# Antibody variants against the PH domain of oxysterol-binding protein-related protein 11

Target, the PH domain of human oxysterol-binding protein-related protein 11: MENVYGYLMKYTNLVTGWQYRFFVLNNEAGLLEYFVNEQSRNQKPRGTLQLAGAVISPSDEDSHTFTVNAASGEQYKLRATDAKERQHWVSRLQICTQ

Starting antibody Fv: VH: EVQLVQSGAEVKKPGASVKVSCKASGYTFTRYGIHWVRQAPGQGLEWIGGIFPVDGKTVYRRKFQGRVTMTADTSTSTVYMELSSLRSEDTAVYYCARTTDNGSLGVWGQGTLVTVSS VL: DVQVTQSPSSLSASVGDRVTITCRSSQSVLSKEGVDKLSWYLHKPGKAPQLLIYEASTRASGVPDRFSGSGSGTDFTLTISSLQPEDFATYYCMQGAFSPITFGQGTKVEIK

The site spans several target strands and loops. In the starting design, the heavy chain meets Met9, Val36, Arg79 and much of the stretch from Thr16 to Arg21, while the light chain meets Val15, Tyr34 and Arg46.

Binder residues carry H: for heavy or L: for light and are numbered sequentially along each chain. Target residues have no prefix. Every structure and binding outcome here is computed, and none comes from an experiment. Each variant is built on, and compared with, the best design so far, called the incumbent.

## Variant H:Tyr102

The predicted effect of tyrosine in place of H:Asn102 on binding is positive. The asparagine, in CDR-H3, only grazes Gln19, Val36 and Arg46, whereas the tyrosine rests against Val36. An aromatic ring probably covers this nonpolar side chain better than a short amide can. The edit is carried forward.

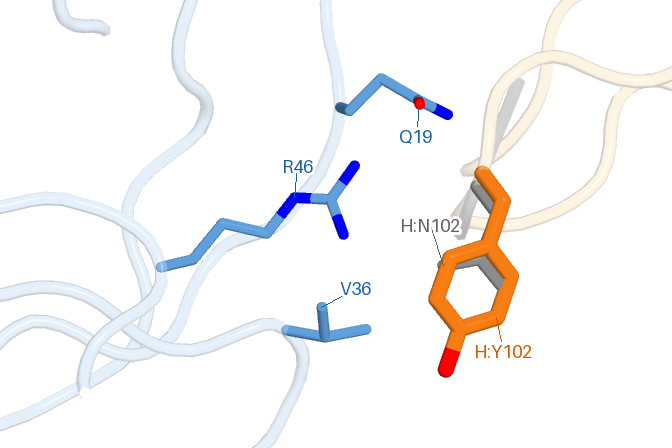
Tyrosine (orange) in place of H:Asn102 (gray), with target residues Gln19, Val36 and Arg46 in blue. Only one of the repeated predictions is pictured each time, with dashes for its possible hydrogen bonds; the text counts only contacts that most of the models share.

## Variant H:Asn52, L:Asp99

Versus the incumbent, the variant with asparagine in place of H:Phe52 and aspartate in place of L:Ser99 is predicted to bind far worse. In the incumbent, the CDR-H2 phenylalanine brushes Thr16 and Trp18, and the CDR-L3 serine brushes Val15. The variant cannot be placed reliably on the target, and these faint contacts do not explain so large a loss. Neither edit is kept.

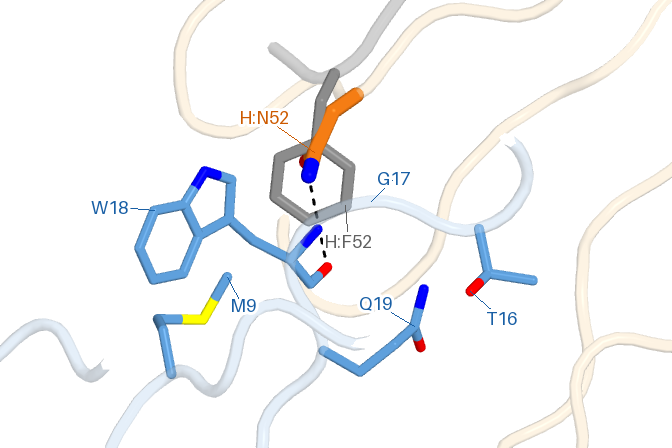
Asparagine in place of H:Phe52, shown with Met9 and Thr16 through Gln19.

## Variant L:Gln33

The variant with glutamine in place of L:Glu33 loses much of its predicted affinity. This CDR-L1 glutamate lies against Tyr34 and Arg46, hydrogen bonding to the first and forming a salt bridge with the second. Glutamine has nearly the same shape but yields no dependable binding mode, which suggests that negative charge matters here. The incumbent stays.

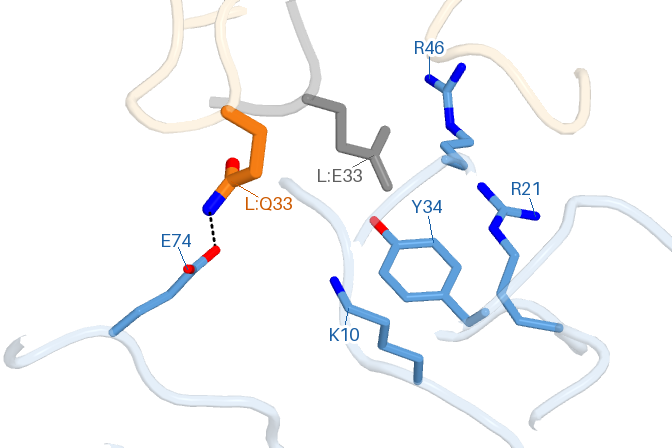
Glutamine in place of L:Glu33, shown with Lys10, Arg21, Tyr34, Arg46 and Glu74.

## Variant H:Asn52, H:Glu55, H:Arg102

With asparagine in place of H:Phe52, glutamate in place of H:Asp55 and arginine in place of H:Tyr102, binding is expected to be greatly reduced. The old residues supply a light touch on Thr16 and Trp18, a hydrogen bond to Trp18 and cover for Val36, respectively. The new complex is too uncertain to read. Arginine might be repelled by nearby Arg46, but the edits cannot be separated, and all are dropped.

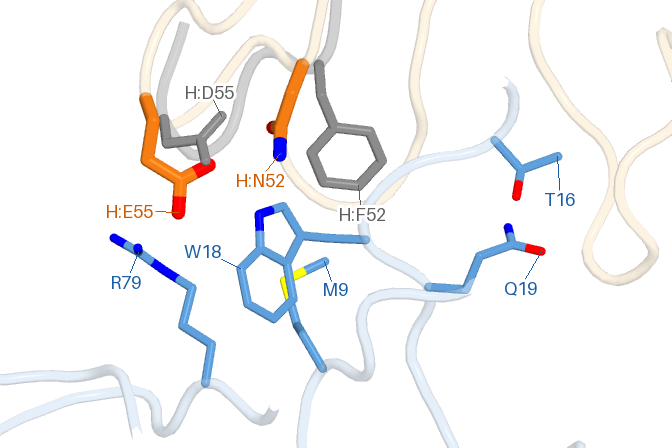
Asparagine in place of H:Phe52 and glutamate in place of H:Asp55, overlaid on the incumbent's pose with Met9, Thr16, Trp18, Gln19 and Arg79.

## Variant H:Trp31, H:Leu35, H:Met52

According to the prediction, the variant with tryptophan in place of H:Arg31, leucine in place of H:His35 and methionine in place of H:Phe52 binds far worse than the incumbent. In CDR-H1, the arginine leans on Tyr20, while the histidine contacts Val15 and hydrogen bonds to its backbone. A leucine side chain cannot make that bond, which may contribute, as may losing the ring near Thr16. No trustworthy complex emerges, and the incumbent stands.

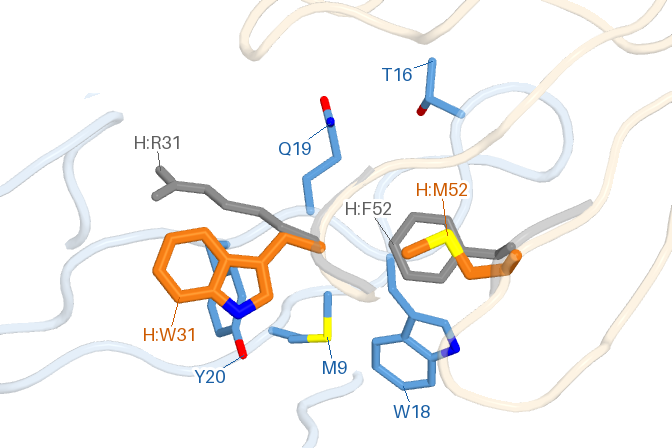
Tryptophan in place of H:Arg31 and methionine in place of H:Phe52, overlaid on the incumbent's pose with Met9, Thr16, Trp18, Gln19 and Tyr20.

## Variant H:Phe103, L:Tyr96, L:Ser97

With phenylalanine in place of H:Gly103, tyrosine in place of L:Gly96 and serine in place of L:Ala97, the modelled association seems to hold. The phenylalanine settles onto Thr16, which glycine hardly reaches, while both CDR-L3 positions stay in loose contact around Asn13.

Elsewhere, framework H:Trp47 meets Val15, but H:His35 loses its hydrogen bond there, and L:Glu33 leaves Tyr34 and sits near the like-charged Glu74. Gains and losses may cancel. The edits are not kept.

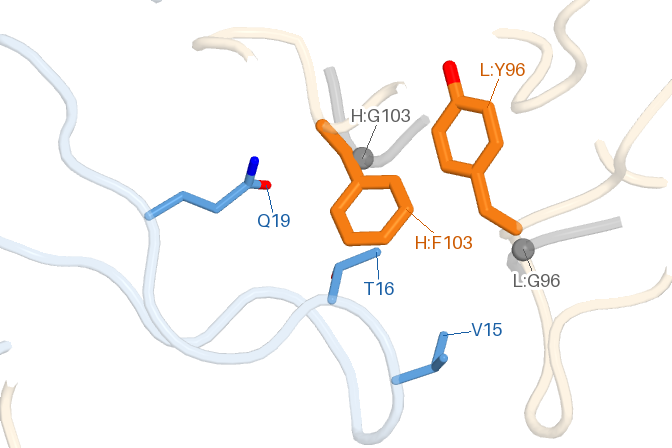
Phenylalanine in place of H:Gly103 and tyrosine in place of L:Gly96, shown with Val15, Thr16 and Gln19.

## Variant H:Arg99, L:Leu97, L:Asp99

The computed effect of arginine in place of H:Thr99, leucine in place of L:Ala97 and aspartate in place of L:Ser99 on binding is strongly negative. The small original residues skim Gln19, Asn13 and Val15, respectively. Larger side chains may crowd this region, but there is no reliable structure to confirm it. The incumbent remains.

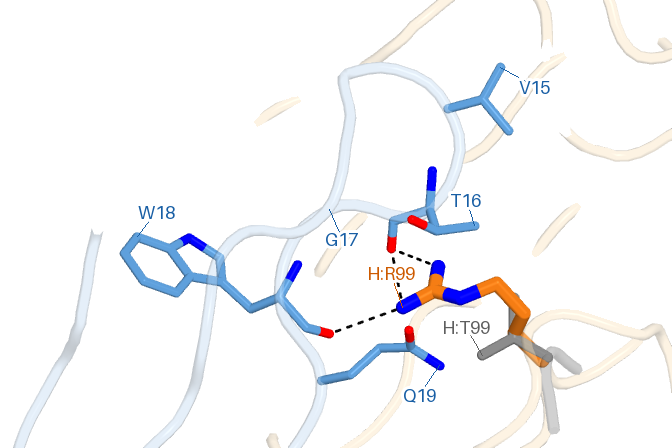
Arginine in place of H:Thr99, shown with Val15 through Gln19.

## Variant H:Trp54, H:Ile101

Against the incumbent, the variant with tryptophan in place of H:Val54 and isoleucine in place of H:Asp101 is expected to bind much worse. The valine fits against Met9 and Trp18, and the aspartate has a backbone hydrogen bond with Arg21. The variant's placement is unresolved. Tryptophan could be too bulky, or branched isoleucine could reshape CDR-H3. Both edits are discarded.

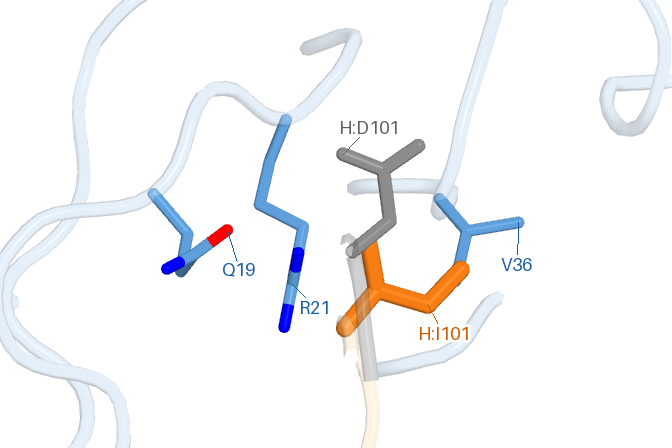
Isoleucine in place of H:Asp101, shown with Gln19, Arg21 and Val36.

## Variant H:Leu31, L:Thr97

The variant with leucine in place of H:Arg31 and threonine in place of L:Ala97 loses a great deal of computed affinity. The arginine lies on Tyr20 and the alanine just reaches Asn13, but their replacements cannot be located with confidence. The contacts leave the cause unclear, and neither edit is retained.

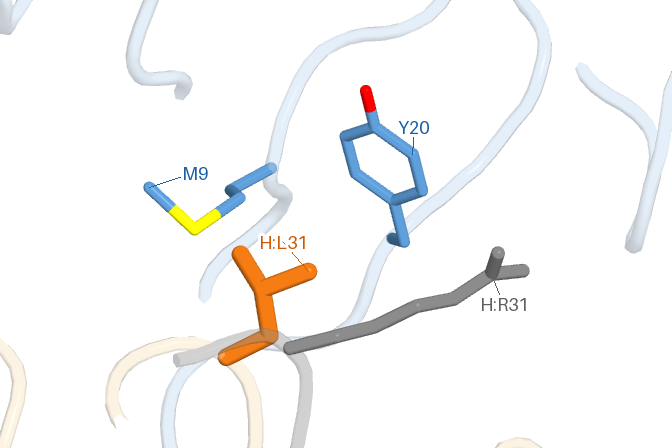
Leucine in place of H:Arg31, shown with Met9 and Tyr20.

## Variant L:Ile33, L:Thr97

With isoleucine in place of L:Glu33 and threonine in place of L:Ala97, predicted binding is reduced. No clear binding geometry results. Isoleucine can reproduce neither the hydrogen bond to Tyr34 nor the salt bridge to Arg46. This fits the preference for an acid suggested by the glutamine variant, though the edit beside Asn13 may also matter. The incumbent is unchanged.

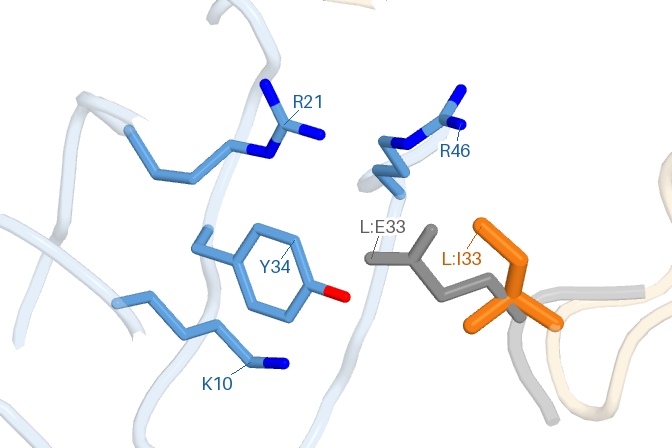
Isoleucine in place of L:Glu33, shown with Lys10, Arg21, Tyr34 and Arg46.

## Variant L:Tyr35, L:Ser98

According to the prediction, the variant with tyrosine in place of L:Val35 and serine in place of L:Phe98 binds better than the incumbent. The partners stay the same: the CDR-L1 position lies against Arg46, and the CDR-L3 position grazes Val15. A tyrosine ring may suit arginine's flat, positive group better than valine does, although neither edit is tested alone. Both are carried forward.

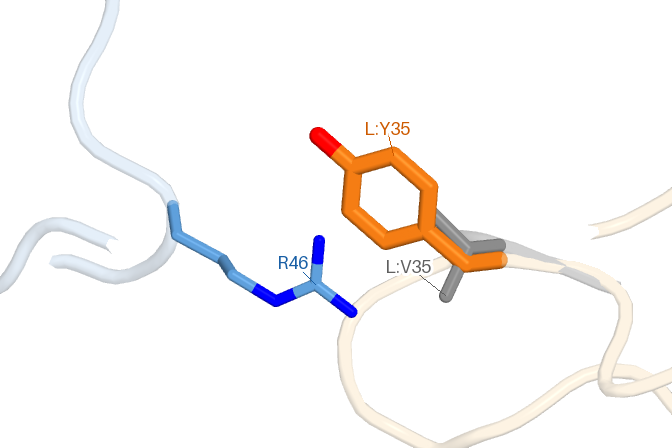
Tyrosine in place of L:Val35, shown with Arg46.

## Variant H:Glu102

With glutamate in place of H:Tyr102, the modelled association seems to deteriorate. In the incumbent, the tyrosine now presses on both Val36 and Arg46. Glutamate only skirts Gln19 and Val36 and forms no salt bridge with the arginine. Ring packing appears more useful here than an opposite charge, and the tyrosine stays.

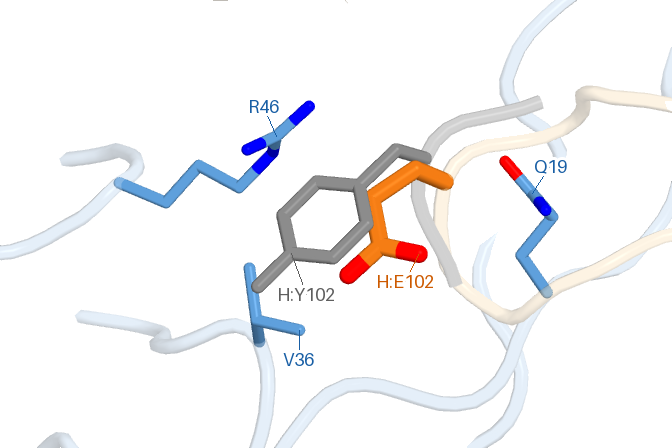
Glutamate in place of H:Tyr102, shown with Gln19, Val36 and Arg46.

## Variant H:Gln103, L:Tyr99

The predicted effect of glutamine in place of H:Gly103 and tyrosine in place of L:Ser99 on binding is strongly negative. Glutamine adds hydrogen bonds to Thr12 and Gln19 and rests on Thr16, while tyrosine, like serine, scarcely meets Val15. L:Glu33 also gains a salt bridge with Lys10.

However, H:His35 loses its packing against Val15, as does H:Val54 against Arg79. The contacts do not readily explain a loss this large. Neither edit is kept.

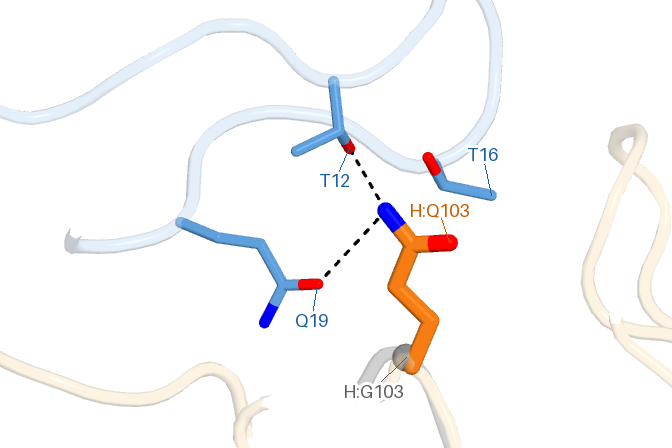
Glutamine in place of H:Gly103, shown with Thr12, Thr16 and Gln19.

## Variant H:Asp31

The variant with aspartate in place of H:Arg31 roughly keeps its predicted affinity. Both side chains sit against Tyr20. Since reversing the charge changes little, this contact probably does not depend on a positive residue. The incumbent retains its arginine.

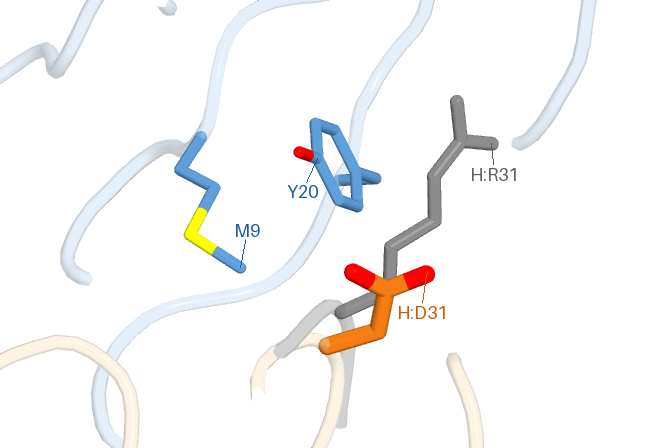
Aspartate in place of H:Arg31, shown with Met9 and Tyr20.

## Variant H:Ser100, L:His96, L:Asp99

Versus the incumbent, the variant with serine in place of H:Thr100, histidine in place of L:Gly96 and aspartate in place of L:Ser99 is predicted to bind better. Two marginal CDR-L3 contacts become firmer: the histidine makes a backbone hydrogen bond with Asn13, and the aspartate lies against Leu14 and Val15. H:Trp47 also closes onto Val15.

In exchange, the serine lacks threonine's backbone hydrogen bond with Gln19. L:Glu33 loses its Arg46 salt bridge and its packing on Tyr34 and Arg46, and it approaches Glu74. A closer fit along Asn13 to Val15 plausibly outweighs these costs, though no single edit can be credited. All three are carried forward.

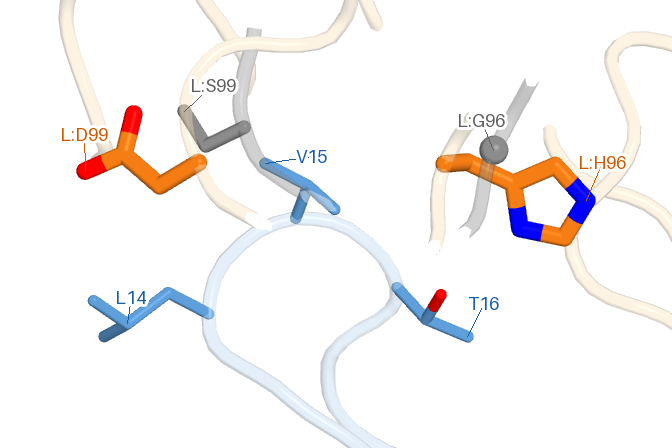
Histidine in place of L:Gly96 and aspartate in place of L:Ser99, shown with Leu14, Val15 and Thr16.

## Variant H:Gln54, L:Tyr96

With glutamine in place of H:Val54 and tyrosine in place of L:His96, binding is expected to be reduced. Glutamine trades valine's packing against Met9, Trp18 and Arg79 for a hydrogen bond to Arg79, and tyrosine lacks the backbone bond with Asn13. H:Phe52 shifts from Thr16 and Gly17 to Met9 and Trp18, while H:Asp55 swaps its Trp18 hydrogen bond for an Arg79 salt bridge. The new contacts apparently do not repay the lost ones, and the incumbent stays.

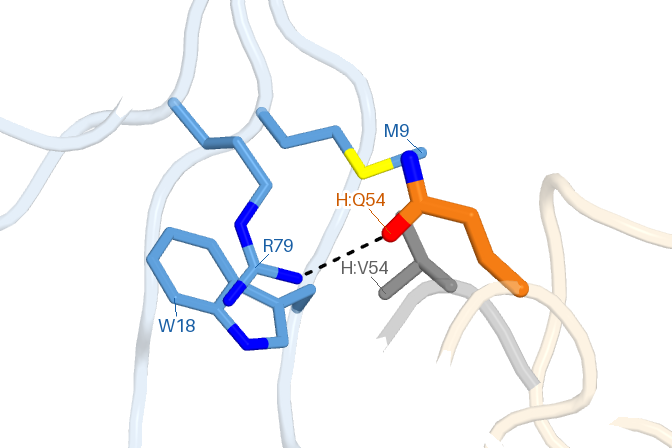
Glutamine in place of H:Val54, shown with Met9, Trp18 and Arg79.

## The resulting design and what the predictions favor

The best design of the series: VH: EVQLVQSGAEVKKPGASVKVSCKASGYTFTRYGIHWVRQAPGQGLEWIGGIFPVDGKTVYRRKFQGRVTMTADTSTSTVYMELSSLRSEDTAVYYCARTSDYGSLGVWGQGTLVTVSS VL: DVQVTQSPSSLSASVGDRVTITCRSSQSVLSKEGYDKLSWYLHKPGKAPQLLIYEASTRASGVPDRFSGSGSGTDFTLTISSLQPEDFATYYCMQHASDPITFGQGTKVEIK

It differs from the start by H:Ser100, H:Tyr102, L:Tyr35, L:His96, L:Ser98 and L:Asp99. It is predicted to bind far better, and its interface is modelled with confidence.

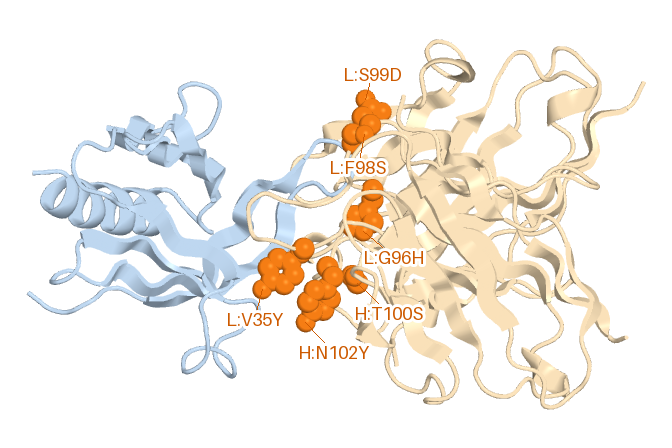
The whole final complex, with the target pale blue, the binder pale orange and side chains that differ from the start as orange spheres.

The predictions favor a binder that encloses the target from Asn13 to Gly17. H:His35, H:Trp47, H:Phe52, L:Asp99 and L:Ile101 surround Val15, while L:His96 and L:Ala97 make backbone hydrogen bonds with Asn13. L:Asp99 also appears in two much poorer variants, so it is supported only in its final combination.

Along the strands, they favor keeping a compact nonpolar residue at H:Val54, the hydrogen bond from H:Asp55 to Trp18, and the backbone bonds of H:Asp101 with Gln19 and Arg21. Around Val36 and Arg46, they favor aromatic rings at H:Tyr102 and, less certainly, L:Tyr35. An acid is preferred at L:Glu33, although its final role is a hydrogen bond to Tyr34 with no salt bridge. H:Arg31 tolerates charge reversal.

The predictions argue against neutralizing L:Glu33 or putting a charge at H:Tyr102. Every variant that replaces H:Phe52 or H:Val54 also fares worse, though always alongside other edits. Extra polar contacts appear to be a poor bargain when existing packing is lost with them.